# An antibody against a VapC-family toxin, one mutation at a time

The target is a PIN-domain ribonuclease of the VapC toxin family, from a Bryobacterales bacterium. Proteins of this family are typically the toxin half of bacterial toxin-antitoxin pairs, and they act by cutting RNA. The sequence used here may be one domain of the protein.

Target sequence: MVAVDTNVLVRFLVDDDPDQSRAARALFASEAVWIPKTVILETNWVLCSLFGLTDVEVARALSRLLSVENVQIEDSTAVGDALALVERGMELADALHLLSRPRDARFVSFDKQLVRRARRAGADRVEELR

The binder is an antibody Fv, a heavy-chain variable domain paired with a light-chain one. The starting sequence has both chains: VH: QVQLQQSGPGLVKPSGTLSLTCAVSGASISEGFPWSWVRQSPGRGLEWIGGIYSGGRTYYSPSLKSRVTMSVDQPKNQFSLHLTSVTAADTAVYYCARILLFATYWGQGTLVTVSS VL: DIQLTQSPSSLSVSVGDRVTITCRASQAIGNDLAWYQQKPGKAPKLLLYAARFLGSGVPSRFSGSGSGTDFTLTISSLQPEDFATYYCQHDDAVSFFGGGTKVEIK

Predicted structure:
Amino acid sequence: MVAVDTNVLVRFLVDDDPDQSRAARALFASEAVWIPKTVILETNWVLCSLFGLTDVEVARALSRLLSVENVQIEDSTAVGDALALVERGMELADALHLLSRPRDARFVSFDKQLVRRARRAGADRVEELR
Amino acid sequence: QVQLQQSGPGLVKPSGTLSLTCAVSGASISEGFPWSWVRQSPGRGLEWIGGIYSGGRTYYSPSLKSRVTMSVDQPKNQFSLHLTSVTAADTAVYYCARILLFATYWGQGTLVTVSS
Amino acid sequence: DIQLTQSPSSLSVSVGDRVTITCRASQAIGNDLAWYQQKPGKAPKLLLYAARFLGSGVPSRFSGSGSGTDFTLTISSLQPEDFATYYCQHDDAVSFFGGGTKVEIK
């Protein structure tokens, strides 16, 4: 089993450097691959901010990794649910913070928009801190 | 969202140079590699011409390699295709494109006719 | 160089038919194969990638299978908007397209 960093995952997904992308795809084809939750978050940021992709496009591409047989993602249930919330209008960072909480925890934020979006997406126990 | 807008002449004389430009919006040309050109001629299907990759490296179709160059104009956020010594066989619809594993983005297409 | 051979080159079919299109690579390419749909006067649209994953907005009646050298695109129940030309593509540093399969109304 091998853990990969953000660059390896980016090269796998976007094929922007042919030599490194070929190496990344060969790794994914021959090994059991483990992806940290933080690498998922950073990859989302790189693809949206540097590659100019939409957050929904990126969320769908990252969600497909959950269905790859030899790929394991840290906290895969929370990550999968967070990616689904992006399609409902949340930013991935916010969704991942929210879904990484302990089951019974309240989630508090100064950000009215985060709270509104989370509630619209069906999240409970989300509160504005005043 | 990434958008590609093509420009360039639709008529080129035999033995001349075909030149097309693709303007990119929604992403930086220097960070959002790869950038590609594809053509489609009557009676033939889609043909990949080449692409510009990270670090400015270029890869070209083996059949066109001797006649093709591609370049980036970073200040204008554009990339370009030049195909020299054209013949009637180069008459085609030319597309600029960004081809990722999970998504593709295409220009509007430009019909280029090679005619005397 | 990798050559992709599609068959058939054209199909005459009716709405509701199950459609199967094949693509054969001249050498093993793992699962590095994409399928595109193209309608007259339009740029190609990504349909499937990595042999089996649906592109954005692609209906579930489309499916793909295969690995190595032999690949299949299936439309489980053809809809009126599915009349188009379909291309396979091997997506690497150098890219190759199949010759196309035209799906026409019977």

Residues are numbered sequentially along each chain, so the numbers will not match standard antibody schemes.

The antibody sits on a surface of mixed character. Target residues F12, L13 and V14 lie beside an acidic loop, D15 to D17, with D19 just beyond. Arginines R22, R25 and R64 supply positive charge, while L50, F51, L53 and A61 add greasy surface. In the starting model the heavy chain covers the acidic loop and much of the hydrophobic surface, and the light chain reaches the arginines.

Every structure and every outcome below was computed: the effects on binding come from how a structure prediction model scored each interface, not from a laboratory measurement. Each mutation was tried on the parent sequence, meaning the best design up to that point.

## Trial 1: heavy-chain L101P

Heavy-chain L101 sits in CDR-H3, where its side chain packed against target L13. The mutation replaced this flexible, greasy residue with proline, whose side chain loops back onto its own backbone.

The variant scored below the parent sequence, which stayed in place. The model did not settle on a reliable placement for P101, so there are no new contacts to read. A likely reason is proline's rigidity, which may not suit the shape this loop needs.

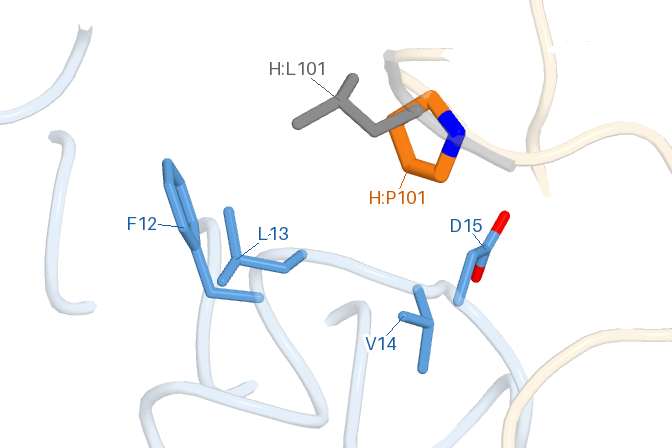
Heavy-chain L101P, with the old side chain in gray, the new one in orange and target residues F12, L13, V14 and D15 in blue. Here and below, any dashes link polar atoms that lie close in one sampled model; the description keeps to bonds found in a majority of the models.

## Trial 2: heavy-chain A27S

Heavy-chain A27, in CDR-H1, lay at the edge of the interface, only just within reach of target F51 and G52. Serine is similar in size but adds a polar hydroxyl group.

The modelled interface deteriorated, and the parent sequence was kept. No trustworthy position emerged for S27. Since the alanine had so little contact to lose, the contacts do not explain the drop.

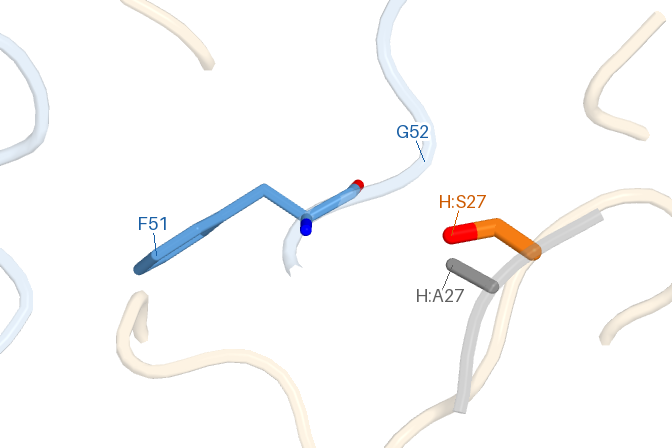
Heavy-chain A27S beside target residues F51 and G52.

## Trial 3: heavy-chain E31Y

Also in CDR-H1, heavy-chain E31 made only marginal contact with target L50 and F51. Tyrosine exchanged its negative charge for a large aromatic ring, next to a greasy part of the target.

This one, too, was predicted to bind less well than the parent sequence, which was left unchanged. The model gave no dependable pose for Y31. An aromatic residue beside leucine and phenylalanine looks reasonable on paper, and nothing in the contacts says why it fell short.

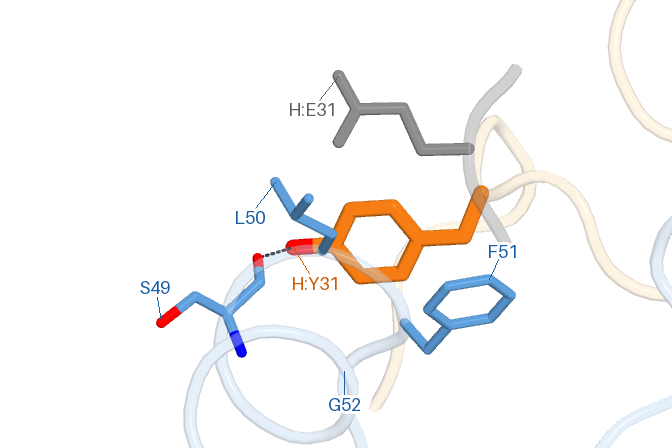
Heavy-chain E31Y near target residues S49, L50, F51 and G52.

## Trial 4: light-chain F53E

Light-chain F53 belongs to CDR-L2 and packed against target R64. Glutamate removed the aromatic ring and put a negative charge in its place, near that positively charged arginine.

The score came out below that of the parent sequence, so F53 remained. E53 had no confidently predicted position, and no salt bridge to R64 can be claimed. The loss of a broad hydrophobic side chain probably cost more than the new charge could return.

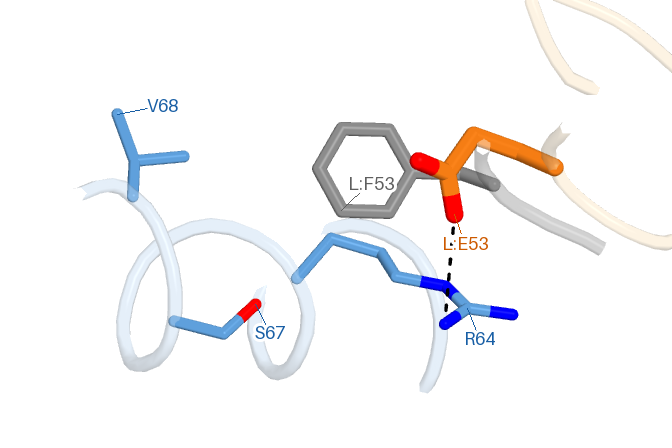
Light-chain F53E, with target residues R64, S67 and V68.

## Trial 5: heavy-chain L101N

This mutation returned to heavy-chain L101, still packed on target L13 in the parent sequence. Asparagine is smaller than leucine and polar, with a side chain that can form hydrogen bonds.

The modelled interface improved by a large margin, and L101N was carried forward into a new parent sequence. The N101 side chain hydrogen-bonded to the backbone of target F12 and V14, while its own backbone paired with that of L13. It also packed on L13, V14 and D15. Next to it, heavy-chain F102 gained a backbone hydrogen bond with L13 and packing on V14, and light-chain N31 hydrogen-bonded to the backbone of R25. Two contacts disappeared: heavy-chain Y59 with P18, and light-chain F53 with R64. The gain probably reflects a polar side chain meeting polar backbone groups on the target that leucine could not satisfy.

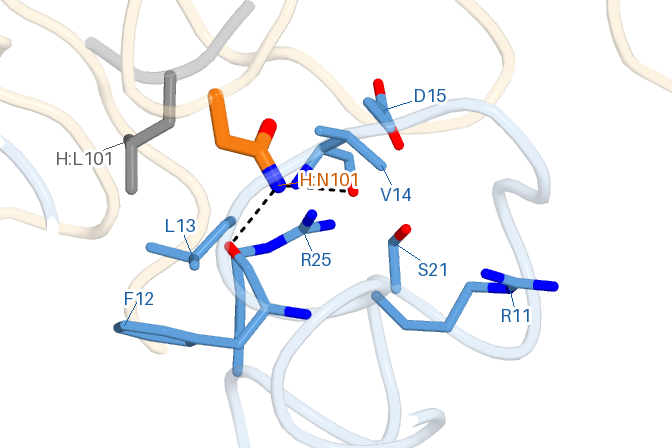
Heavy-chain L101N among target residues R11, F12, L13, V14, D15, S21 and R25.

## Trial 6: heavy-chain F102I

Heavy-chain F102, in CDR-H3, packed on target L13, V14, L47, L53 and A61, and its backbone hydrogen-bonded with that of L13. Isoleucine keeps the hydrophobic character but is smaller and has no aromatic ring.

The variant scored above the parent sequence, a plain improvement, and F102I joined L101N in the design. I102 kept the backbone pairing with L13 and the packing on L13, L53 and A61, but gave up V14 and L47. Elsewhere, heavy-chain S54 now packed on D17, Y59 regained P18, and light-chain D32 packed on R25. Against that, heavy-chain P34 and Y53 lost their packing on D15, and N101 lost its hydrogen bond to V14. A compact aliphatic side chain may simply fit this patch better than a bulky ring.

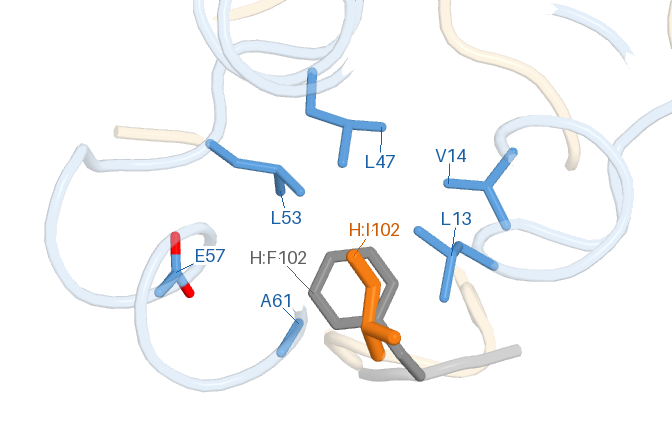
Heavy-chain F102I facing target residues L13, V14, L47, L53, E57 and A61.

## Trial 7: light-chain D32E

Light-chain D32, in CDR-L1, packed on target R25 and formed a salt bridge with it. Glutamate carries the same negative charge on a side chain one carbon longer.

The prediction was worse than for the parent sequence, and D32 was retained. E32 preserved both the packing and the salt bridge. Light-chain N31 picked up contact with A29, while A50 lost its packing on R25. The charge was unchanged, so the extra length may be what fits less well, though the contacts give only a weak hint of it.

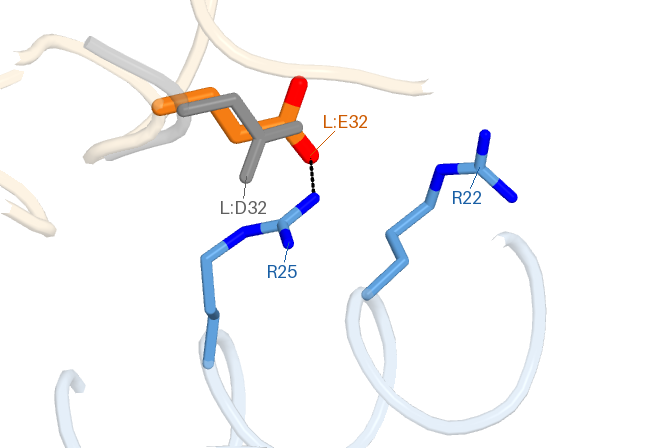
Light-chain D32E and target residues R22 and R25.

## Trial 8: light-chain D91Y

Light-chain D91, in CDR-L3, sat close to target D15, placing two negative charges near each other. Tyrosine took away the binder's charge and offered an aromatic ring.

The score was practically level with that of the parent sequence, so the mutation was not adopted. Y91 packed on D15 and R25, and its backbone hydrogen-bonded to R25. Light-chain F53 gained contact with L65 and S56 a hydrogen bond to the backbone of E57, whereas D32 lost its packing on R25. Relief from the like charges may have been offset by that weaker contact at D32.

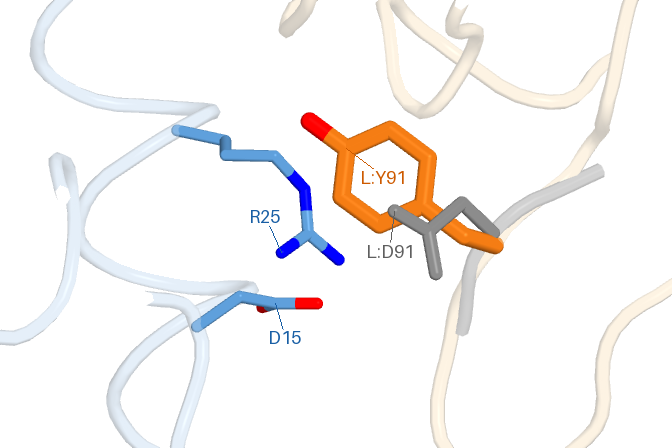
Light-chain D91Y close to target residues D15 and R25.

## Trial 9: heavy-chain A103V

Heavy-chain A103, in CDR-H3, had only slight contact with target L53 and E57. Valine is a modest enlargement that stays hydrophobic.

No meaningful difference in predicted binding appeared, and alanine stayed. V103 did pack on L53. Heavy-chain N101 also gained D15, Y105 gained packing on E57, and light-chain R52 hydrogen-bonded to the backbone of F28. These additions did not translate into a better score, and the contacts do not show why.

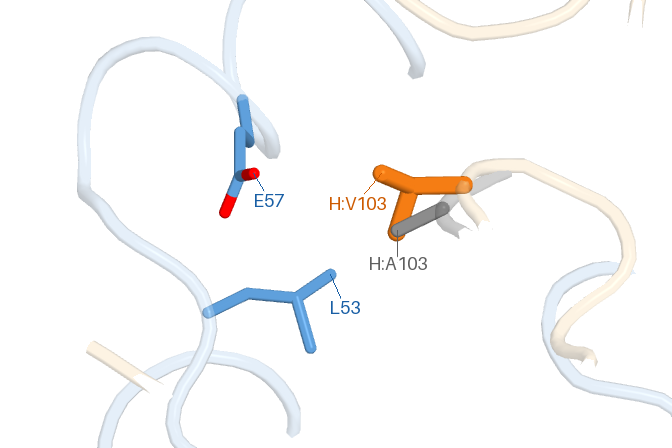
Heavy-chain A103V beside target residues L53 and E57.

## Trial 10: heavy-chain S30T

Heavy-chain S30, in CDR-H1, had no lasting contact with the target. Threonine keeps the hydroxyl and adds a methyl group.

The variant matched the parent sequence closely, and the serine was kept. T30 did not reach the target either; the one change noted was light-chain N31 packing on A29. A small mutation this far from the target would be expected to matter little.

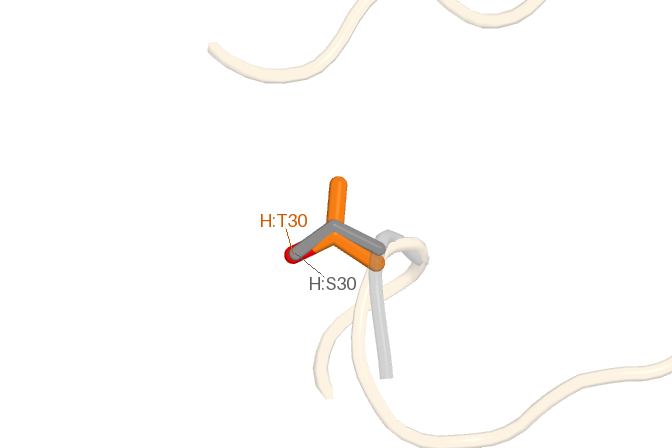
Heavy-chain S30T, with no target residue close enough to be drawn.

## Trial 11: heavy-chain I102Y

Heavy-chain I102, brought in by F102I, packed on target L13, L53 and A61 and shared a backbone hydrogen bond with L13. Tyrosine restored an aromatic ring at this position and added a hydroxyl.

Here the modelled interface deteriorated sharply, and the parent sequence kept its isoleucine. Y102 held every contact of I102 and added V14. Heavy-chain F33, P34 and Y53 also gained contacts on the acidic loop, but S54 lost D17, and light-chain D32 and A50 lost R25 and F12 respectively. The likeliest reading is that a large ring, here with a polar group as well, is poorly accommodated in this hydrophobic patch.

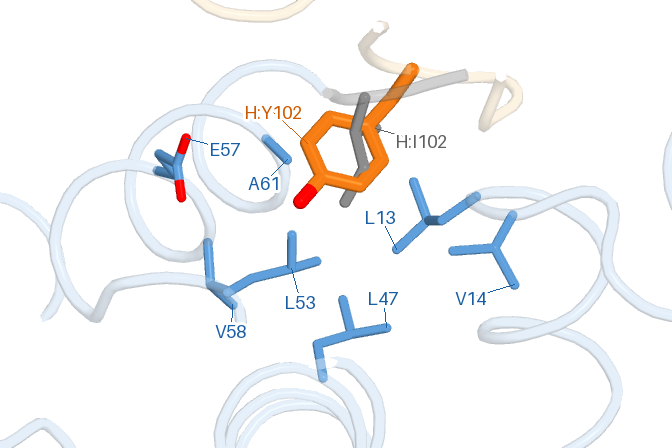
Heavy-chain I102Y with target residues L13, V14, L47, L53, E57, V58 and A61.

## Trial 12: heavy-chain R98M

Heavy-chain R98, in CDR-H3, packed on target F51 and hydrogen-bonded to its backbone. Methionine is also long and flexible, but uncharged and without that hydrogen-bonding ability.

Predicted binding held steady, and R98 was not replaced. M98 still packed on F51, though the hydrogen bond was gone. Heavy-chain V2 gained a backbone hydrogen bond with G52, Y105 packed on E57, and light-chain F53 reached L65. Packing on F51 may be the more important part of this residue's role.

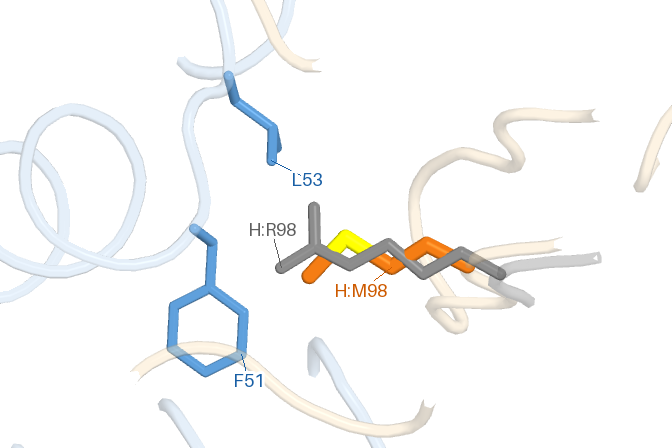
Heavy-chain R98M against target residues F51 and L53.

## Trial 13: light-chain G55S

Light-chain G55, in CDR-L2, lay at the fringe of the interface near target R64. Serine added a small polar side chain.

The result was indistinguishable from the parent sequence, so glycine remained. S55 had the same faint contact with R64, which fits the lack of any predicted effect.

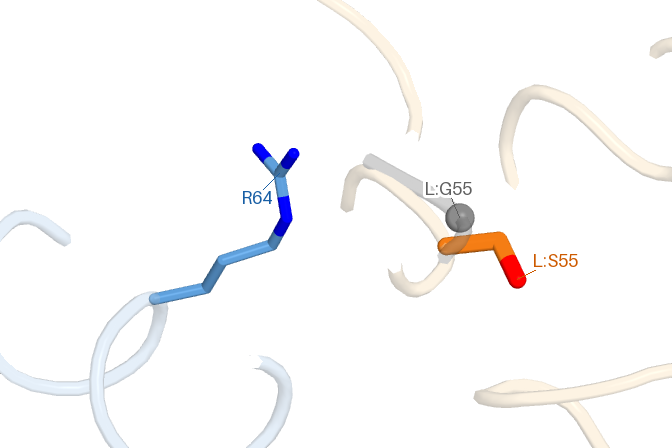
Light-chain G55S near target residue R64.

## Trial 14: light-chain F53G

In the current parent sequence, light-chain F53 packed on target F12 and V68 rather than on R64. Glycine removed the side chain altogether.

The variant scored far below the parent sequence, and F53 was kept. G53 had no steady contact with the target. The loss spread to neighbors: light-chain N31 gave up its hydrogen bond and packing at R25, and A50 its packing there. The aromatic side chain probably anchors this side of the interface through its hydrophobic surface.

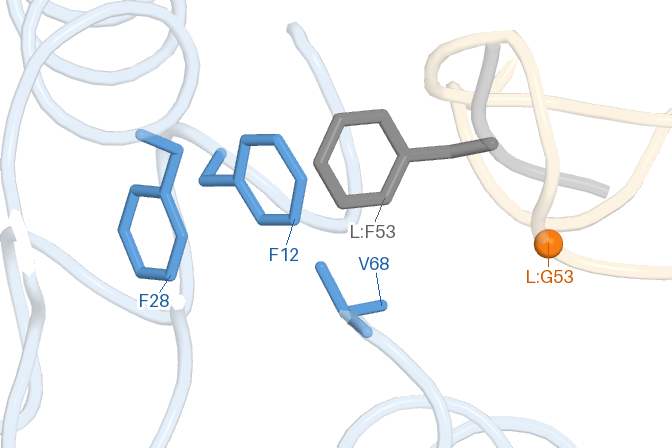
Light-chain F53G and target residues F12, F28 and V68.

## Trial 15: light-chain D32W

Light-chain D32 still packed on target R25 and bridged its charge. Tryptophan swapped that small acidic side chain for the largest aromatic one.

The prediction fell below the parent sequence, which again kept its aspartate. W32 packed on both R22 and R25, but the salt bridge was lost. Heavy-chain N101 gained D15, and light-chain N31 and F53 gained A29 and L65, while N31 and A50 both let go of R25. Wide aromatic packing apparently did not make up for the missing negative charge.

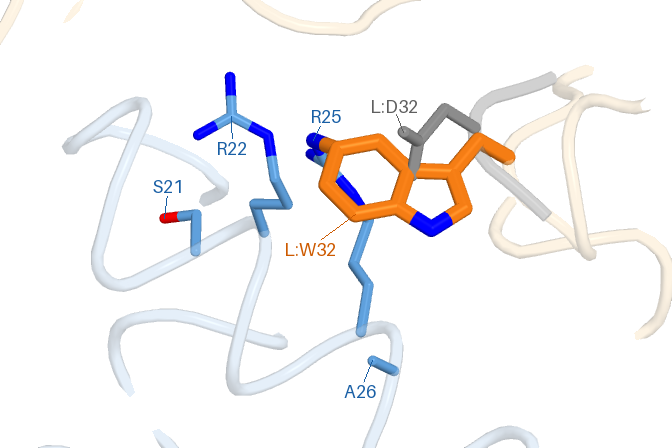
Light-chain D32W around target residues S21, R22, R25 and A26.

## The final design

The best design carries two mutations, L101N and F102I, both in heavy-chain CDR-H3. It scored far above the starting sequence, with a confidently modelled interface. Whether it binds in reality is unknown.

Final sequence, both chains: VH: QVQLQQSGPGLVKPSGTLSLTCAVSGASISEGFPWSWVRQSPGRGLEWIGGIYSGGRTYYSPSLKSRVTMSVDQPKNQFSLHLTSVTAADTAVYYCARILNIATYWGQGTLVTVSS VL: DIQLTQSPSSLSVSVGDRVTITCRASQAIGNDLAWYQQKPGKAPKLLLYAARFLGSGVPSRFSGSGSGTDFTLTISSLQPEDFATYYCQHDDAVSFFGGGTKVEIK

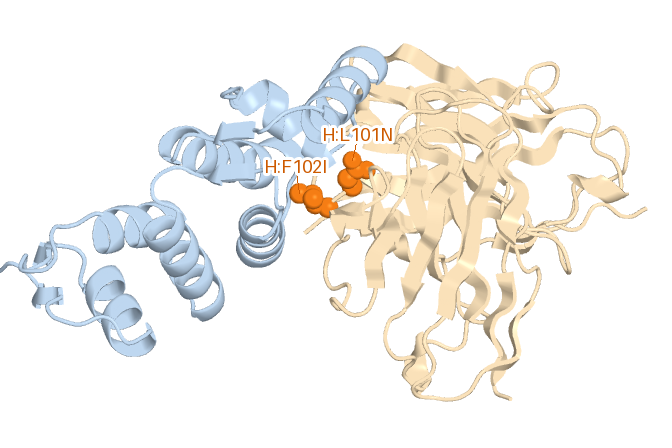
The final complex, with the target in pale blue, the binder in pale orange and the mutated side chains as orange spheres.

## What this target wants from a binder

The predictions favor a heavy-chain CDR-H3 that meets target F12 to V14 with both polar and greasy groups. At position 101, asparagine, able to hydrogen-bond with the target's backbone, was preferred to leucine, and proline did worse than leucine. At position 102, compact isoleucine was favored over phenylalanine and clearly over tyrosine, so large rings are best avoided there.

On the light chain, position 53 calls for a broad hydrophobic side chain: both glutamate and glycine were predicted to weaken binding. Position 32 favors aspartate opposite R25. Losing the charge was unfavorable, and so was lengthening the side chain, though that second lesson is less well explained.

Elsewhere the model was more tolerant. Heavy-chain R98 and light-chain D91 each accepted one quite different residue without a clear change, as did heavy-chain A103 and S30 and light-chain G55 with milder ones. Heavy-chain A27 and E31 are better left alone, although the cause is unclear. New contacts by themselves were a poor guide: several variants gained them without any predicted benefit.